The target is a glycosyltransferase from Bacillus cereus.

Target sequence: KRWRLHQSLTYHHRGRYIAFLDSDDIWLPHKLKTQLLFMEEMNIAFSYASYSLIDENGNELNREVSAPKSVDYHYLVGNTIIGCLTVMIDREKIPYVEMPSIQPEDTALWLNLLHEGYEAKGIQQVLAKYRIVTNSVSRNKIRAAFRYWKLLREQERLNSVQIFYYFSKYAYHAYKKNKINVVGKTQL

Starting minibinder sequence: MGPPELRVRVSPDVEARLYRMPDDNGVLYARLVAVFDDADEEITRRLGEIVRDFARARGMRAA

Predicted starting complex, target first:
Amino acid sequence: KRWRLHQSLTYHHRGRYIAFLDSDDIWLPHKLKTQLLFMEEMNIAFSYASYSLIDENGNELNREVSAPKSVDYHYLVGNTIIGCLTVMIDREKIPYVEMPSIQPEDTALWLNLLHEGYEAKGIQQVLAKYRIVTNSVSRNKIRAAFRYWKLLREQERLNSVQIFYYFSKYAYHAYKKNKINVVGKTQL
Amino acid sequence: MGPPELRVRVSPDVEARLYRMPDDNGVLYARLVAVFDDADEEITRRLGEIVRDFARARGMRAA
Repeated sequence: KRWRLHQSLTYHHRGRYIAFLDSDDIWLPHKLKTQLLFMEEMNIAFSYASYSLIDENGNELNREVSAPKSVDYHYLVGNTIIGCLTVMIDREKIPYVEMPSIQPEDTALWLNLLHEGYEAKGIQQVLAKYRIVTNSVSRNKIRAAFRYWKLLREQERLNSVQIFYYFSKYAYHAYKKNKINVVGKTQL
Repeated sequence: MGPPELRVRVSPDVEARLYRMPDDNGVLYARLVAVFDDADEEITRRLGEIVRDFARARGMRAA
């Protein structure tokens, strides 16, 4: 059965655009084209979009993570708002894209790109659905917070005052998302 | 993220790379990274119908 997936993989092209999707999540049918056209028309190297939430069975939770029009480094380092499932990158404009080895790898990558001066622009249209576990365990939220603190210290190399400041903003935004949503958090 | 577990060429201009990822609880899920050029046909029939529903749907023990 698996051998059917191993048919000749010949790799000669590098590919200009990169997009990501986890097996639990869904791209809307027109997501790729809509986003590609947006990036080409607006000459954007790094884009993201709004997405909605679904439960374990795929039912709509009627909740949305709305994409801001743009995100810079300082905004993102205090608010993990970019959903990996919505990101598209143009490697012609960003020639070297390498996933960092620190978790969460996706947020770490976004922070690296923003720190290098690339601009992230958002599409205010829902283009994807993120699957969550309703009433998720608080332990997972604590683990996410610890990983985020470690990211700020080890990759972003922020000093203690900066870490306290940005981590506090992160915690505030995470709290607001949970209070408003009451379903598990959308970890970005 | 290590090397992809699987690379699938959907067309001359479209490739999908599948990675095995652990979630917060250590349960594995699949991540698809689509790498493509300007070959449309509605982005190569929506990336090979999202690479055959991730080919084997490893979504957290997709099997």

All structures and effects on binding here are computed, so they are plausible estimates rather than measurements.

What does A34->P + F36->Y + E42->R do to the starting binder?

Prediction: The variant scores far below the start and cannot be placed reliably on the target. Binder A34 and F36 normally pair backbone to backbone with target A19, R16 and Y17, while binder E42 is peripheral. Proline has no amide hydrogen to donate, so broken strand pairing is a likely cause, though the added tyrosine hydroxyl could also interfere.

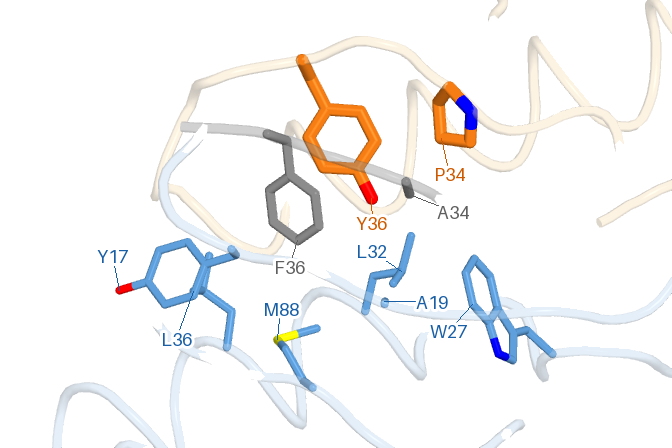
F36->Y and A34->P are overlaid on the parent pose near target Y17, A19 and M88, with old side chains gray, new ones orange and target residues blue. Throughout, dashed lines are the polar contacts of just the one model drawn; the text counts only contacts that most of the models share.

How does R7->E + R17->A + L32->Y fare?

Prediction: It scores about level with the parent sequence, which stays. In a shifted pose, binder Y32 keeps the backbone bond to target L21 and rests against target L21 and W27. Binder A17 removes a positive charge near target R91, and position 7 has little contact to lose. The loss of binder D40's salt bridge to target K33 may offset any gain.

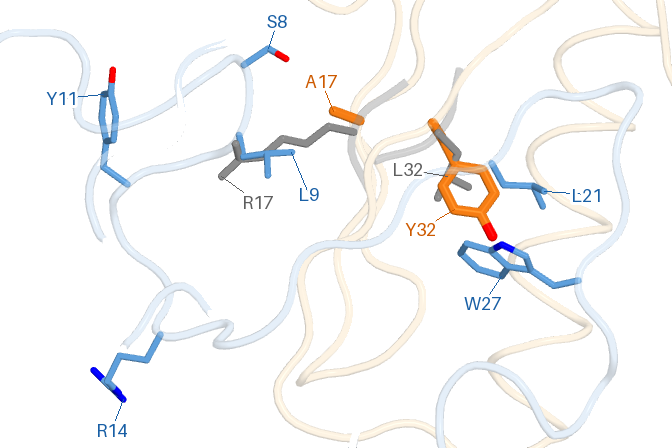
L32->Y and R17->A appear with target L9, L21 and W27.

What follows from E15->D + D38->R?

Prediction: Predicted binding is essentially unchanged, and neither replacement is kept. Binder R38 turns a like-charge encounter with target E40 into a salt bridge, but the shorter D15 no longer reaches target Y11. The pose also moves, costing the binder helix contacts with target L36 and W27.

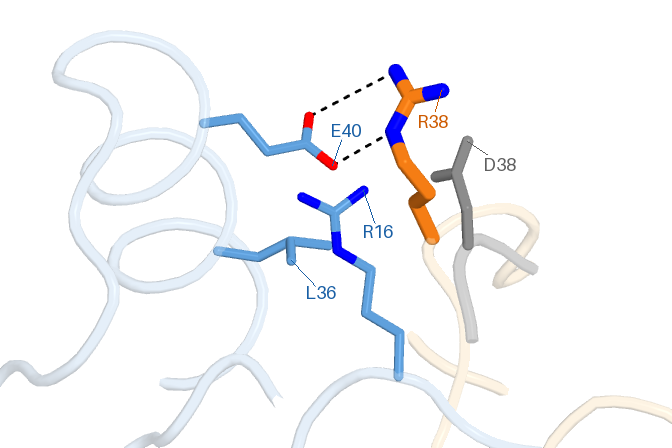
D38->R is shown with target R16, L36 and E40.

Where does D37->G + I43->T + A55->I land?

Prediction: It roughly ties with the parent sequence, which is retained. Binder G37 gives up a hydrogen bond to the backbone of target R16. The smaller T43 touches target L32 but no longer K33 or L36, and binder position 55 stays out of contact. A new salt bridge from binder R31 to target D106 may compensate.

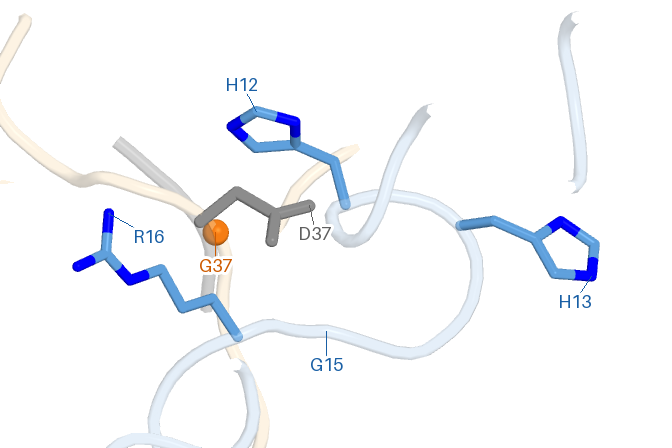
D37->G is drawn with target H13, G15 and R16.

What is the effect of L47->P + R56->Q?

Prediction: Predicted binding is weaker, so the variant is dropped. Binder L47 lies against the nonpolar side chains of target W27 and L32. Proline loses both contacts and probably distorts the helix, making it a likelier cause than Q56, which, like R56, has no stable partner. The pose shifts, and binder D24 loses its salt bridge to target R147.

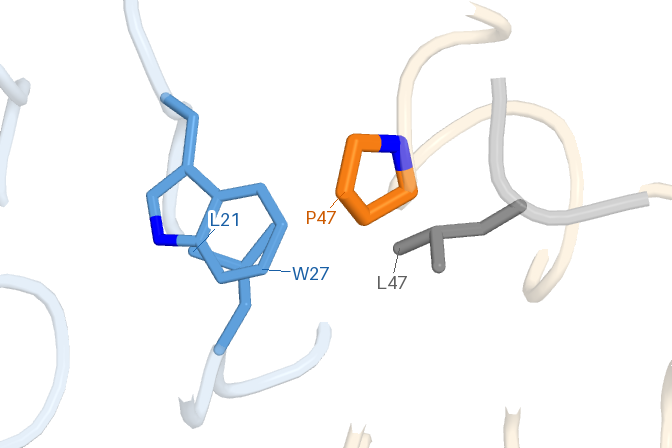
L47->P appears with target L21 and W27, the old binder overlaid on the new pose.

How does R7->N + R56->E compare?

Prediction: The two designs score alike, and the parent sequence stands. Binder R7 only grazes target Y11, and neither new side chain holds a contact, which probably explains why even a charge reversal is tolerated.

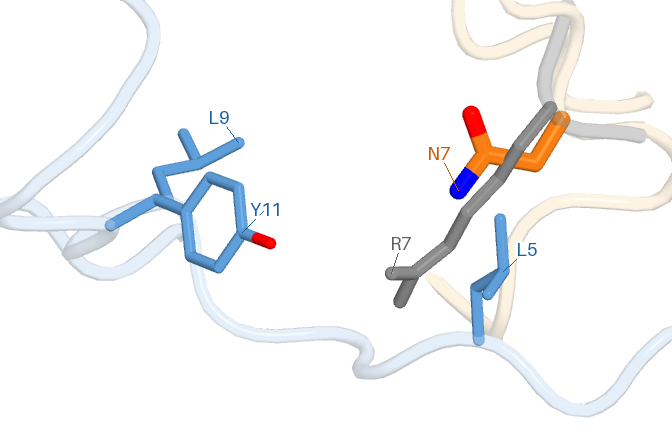
R7->N is shown with target L5, L9 and Y11.

What happens with R7->Y + D24->N + D37->N?

Prediction: The variant scores below the parent sequence and is set aside. Neutral N24 on the binder reduces the salt bridge with target R147 to a hydrogen bond, although it also contacts target N140 and R143. Binder N37 keeps its bond to target R16, and Y7 has no lasting contact. The missing charge at 24 is a plausible cause, but the pose also shifts, taking binder I50 and F54 off target L21.

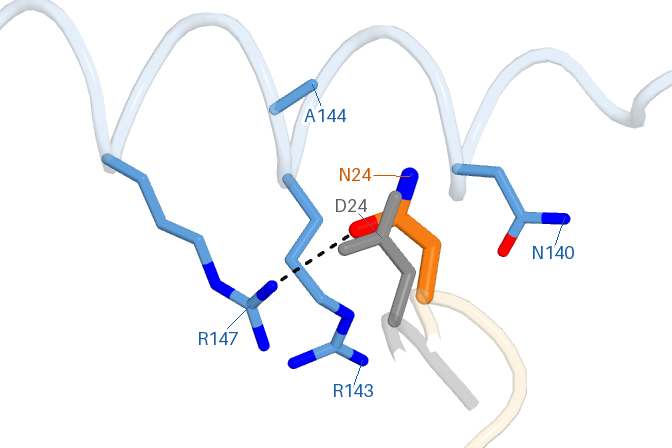
D24->N appears with target N140, R143 and R147.

What comes of N25->D + D53->A + R58->Y?

Prediction: Predicted binding is stronger, and this variant becomes the parent sequence. Two marginal positions now engage: binder D25 forms a salt bridge with target R143, and binder Y58 lies against target S23 and hydrogen-bonds to it. Position 53 remains out of contact, while binder L32 gains packing against target L21 and W27. A second acid plausibly suits the target's pair of arginines, R143 and R147, but no single replacement can be credited.

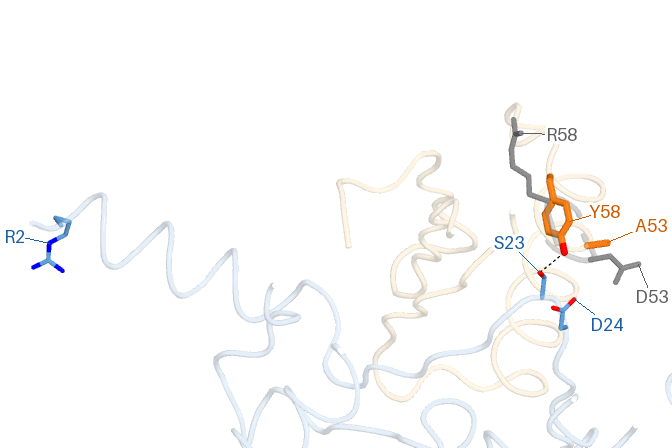
R58->Y and D53->A are drawn with target R2, S23 and D24.

How does E5->P + V33->I + F54->Y perform?

Prediction: It scores on a par with the parent sequence and is not adopted. Binder I33 still meets target F20, trading target I18 for W3. Binder Y54 covers target L21, D22 and S23 as phenylalanine does, and position 5 has no stable contact with or without proline.

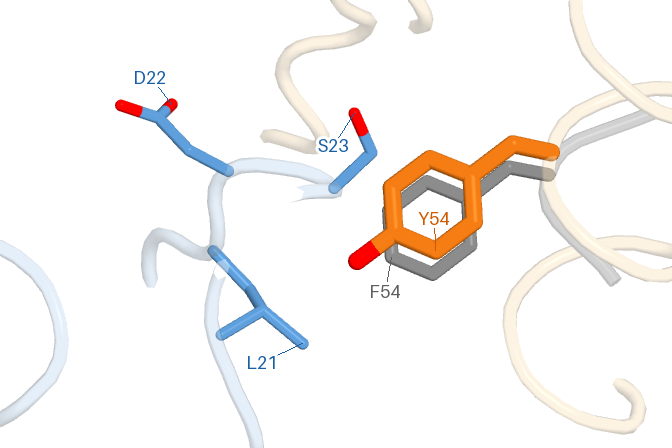
F54->Y is shown with target L21, D22 and S23.

What does R46->I + F54->T bring?

Prediction: Predicted binding hardly moves, and the parent sequence stays. Binder I46 still touches target P29 but cannot hydrogen-bond to its backbone. The small T54 gives up nearly all the ring's contact with target L21, D22 and S23, suggesting that this packing contributes little.

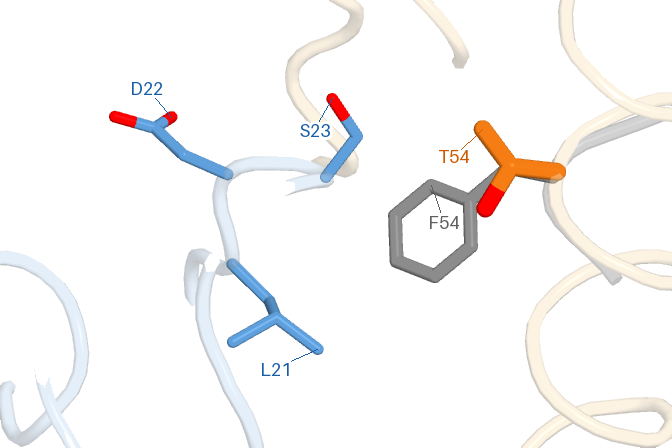
F54->T appears with target L21, D22 and S23.

Where does L32->R + A34->R + R46->E leave the binder?

Prediction: It scores far below the parent sequence, with no dependable bound arrangement, and is discarded. Binder L32 and A34 pair with the backbones of target L21 and A19, and the leucine also touches target W27. Two long, charged side chains probably fit this nonpolar patch poorly. Replacing binder R46, which bonds to the backbone of target P29, may contribute, though isoleucine is tolerated there.

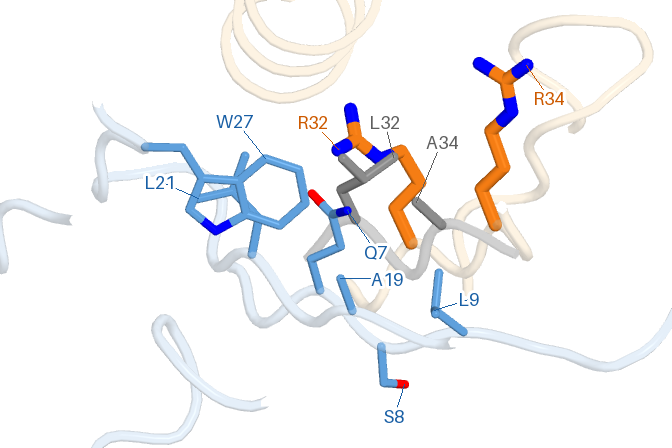
L32->R and A34->R are drawn with target A19, L21 and W27.

What results from F36->H + D40->G?

Prediction: Predicted binding is much weaker and the pose uncertain, so neither replacement is kept. Binder F36 nestles among target Y17, L36 and M88, a site that probably disfavors the more polar histidine. Glycine removes binder D40's salt bridge to target K33. Earlier variants lose that bridge without an overall penalty, which points toward H36, although a more flexible loop could matter too.

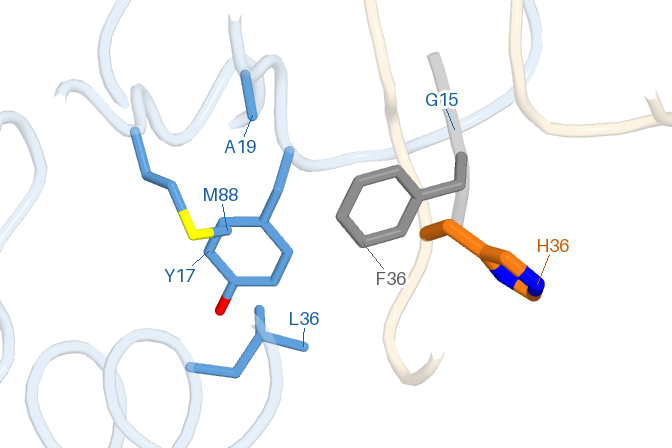
F36->H is shown with target Y17, L36 and M88.

How does V14->Q + P22->E fare?

Prediction: It scores above the parent sequence and takes its place. Neither position holds a target contact before or after, so direct contacts do not explain the gain. Removing a strand proline may let the binder settle differently. In the shifted pose, binder R31 gains a salt bridge to target D106 and binder D25 hydrogen-bonds to target N140, while binder L32 loses its packing against target L21 and W27.

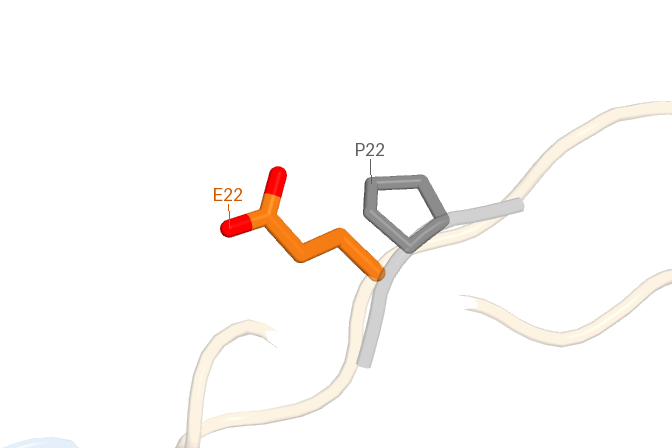
P22->E is shown with no target residue near enough to draw.

What is the effect of R17->E + R20->Q?

Prediction: The variant scores far below the parent sequence and is dropped. Binder E17 hydrogen-bonds to target H13, which arginine only brushes, and position 20 stays out of contact. Elsewhere, binder D38 loses its salt bridge to target K33, and binder A39 and E41 leave target L32 and P29. These changes do not clearly explain so large a fall.

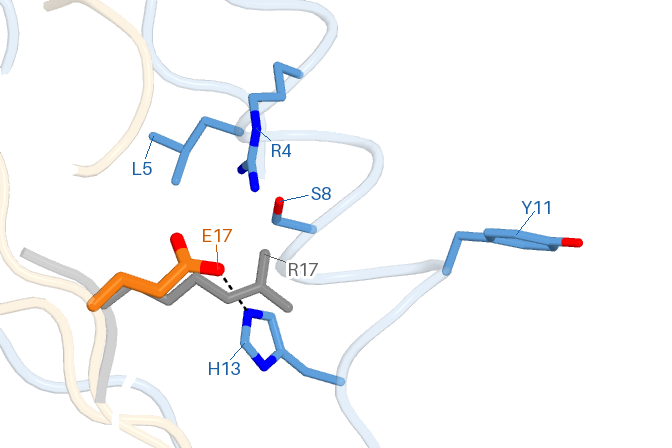
R17->E appears with target S8, Y11 and H13.

What happens with A30->G + T44->N?

Prediction: Predicted binding is far weaker, no reliable pose emerges, and the parent sequence stands. Binder A30 pairs with the backbone of target S23, and flexible glycine may loosen that pairing. Binder T44 sits against target W27, P29 and L32, a nonpolar surface that likely suits asparagine less well. Either replacement could be responsible.

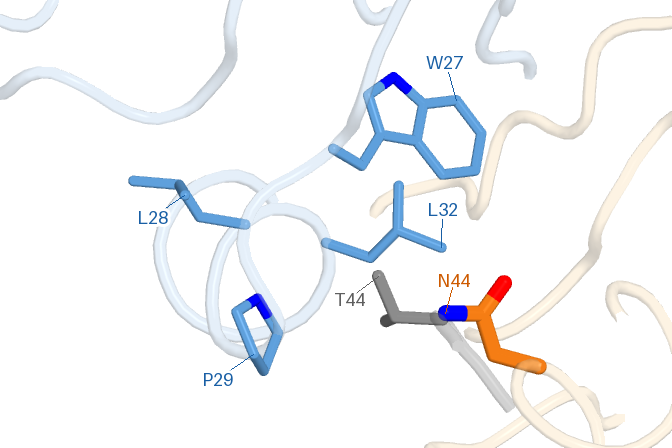
T44->N is overlaid on the parent pose near target W27, P29 and L32.

How does E15->K + L32->Y + A55->E compare?

Prediction: It scores far below the parent sequence, lacks a trustworthy pose and is not kept. In the parent, binder L32 pairs with the backbone of target L21, while binder E15 and A55 only skim target H13 and S23. Since Y32 is tolerated in an earlier variant, the cause may be the new charges, or less room for tyrosine in the current pose.

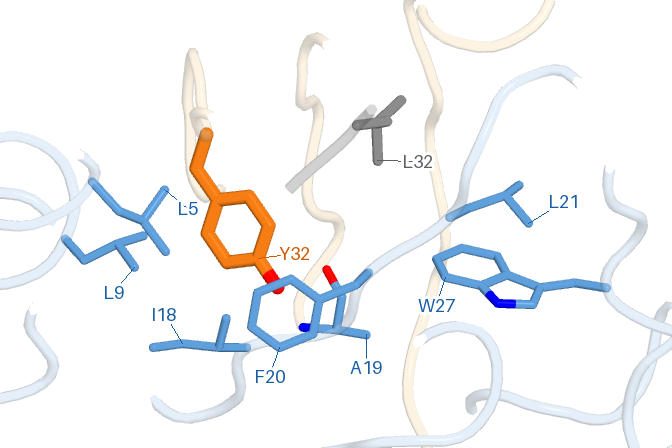
L32->Y is overlaid on the parent pose near target F20, L21 and W27.

The best design carries V14->Q + P22->E + N25->D + D53->A + R58->Y. It scores far above the start, and its interface is predicted with confidence.

Final sequence: MGPPELRVRVSPDQEARLYRMEDDDGVLYARLVAVFDDADEEITRRLGEIVRAFARAYGMRAA

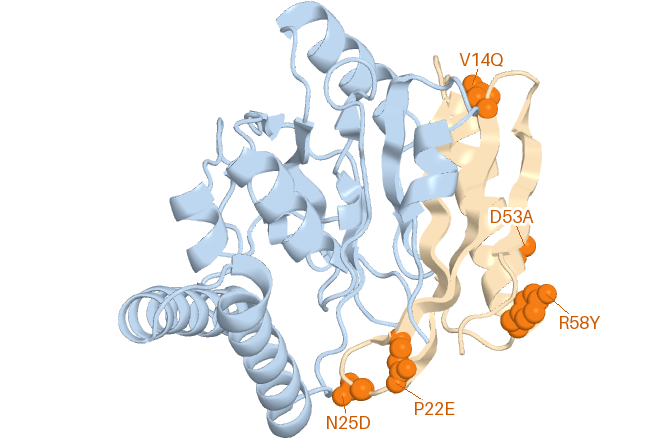
The whole final complex shows the target in pale blue, the binder in pale orange and side chains that differ from the start as orange spheres.

The predictions favor a binder whose strand pairs with the target backbone through positions 30, 32, 34 and 36. They suggest alanine at 30 and 34, an uncharged, largely nonpolar side chain at 32, and phenylalanine at 36 against target Y17 and M88. On the binder helix, T44 and L47 supply nonpolar surface to the patch around target W27.

Around this core, the favored design places acidic D24 and D25 toward target R147, R143 and N140. Binder R31 bridges to target D22 and D106, binder D38 to target K33, and binder R61 to target D24.

The predictions argue against proline, glycine or arginine at the pairing positions, more polar rings at 36, proline at 47, a neutral residue at 24, and making R17->E + R20->Q together. Each warning is an inference, because every variant combines several replacements.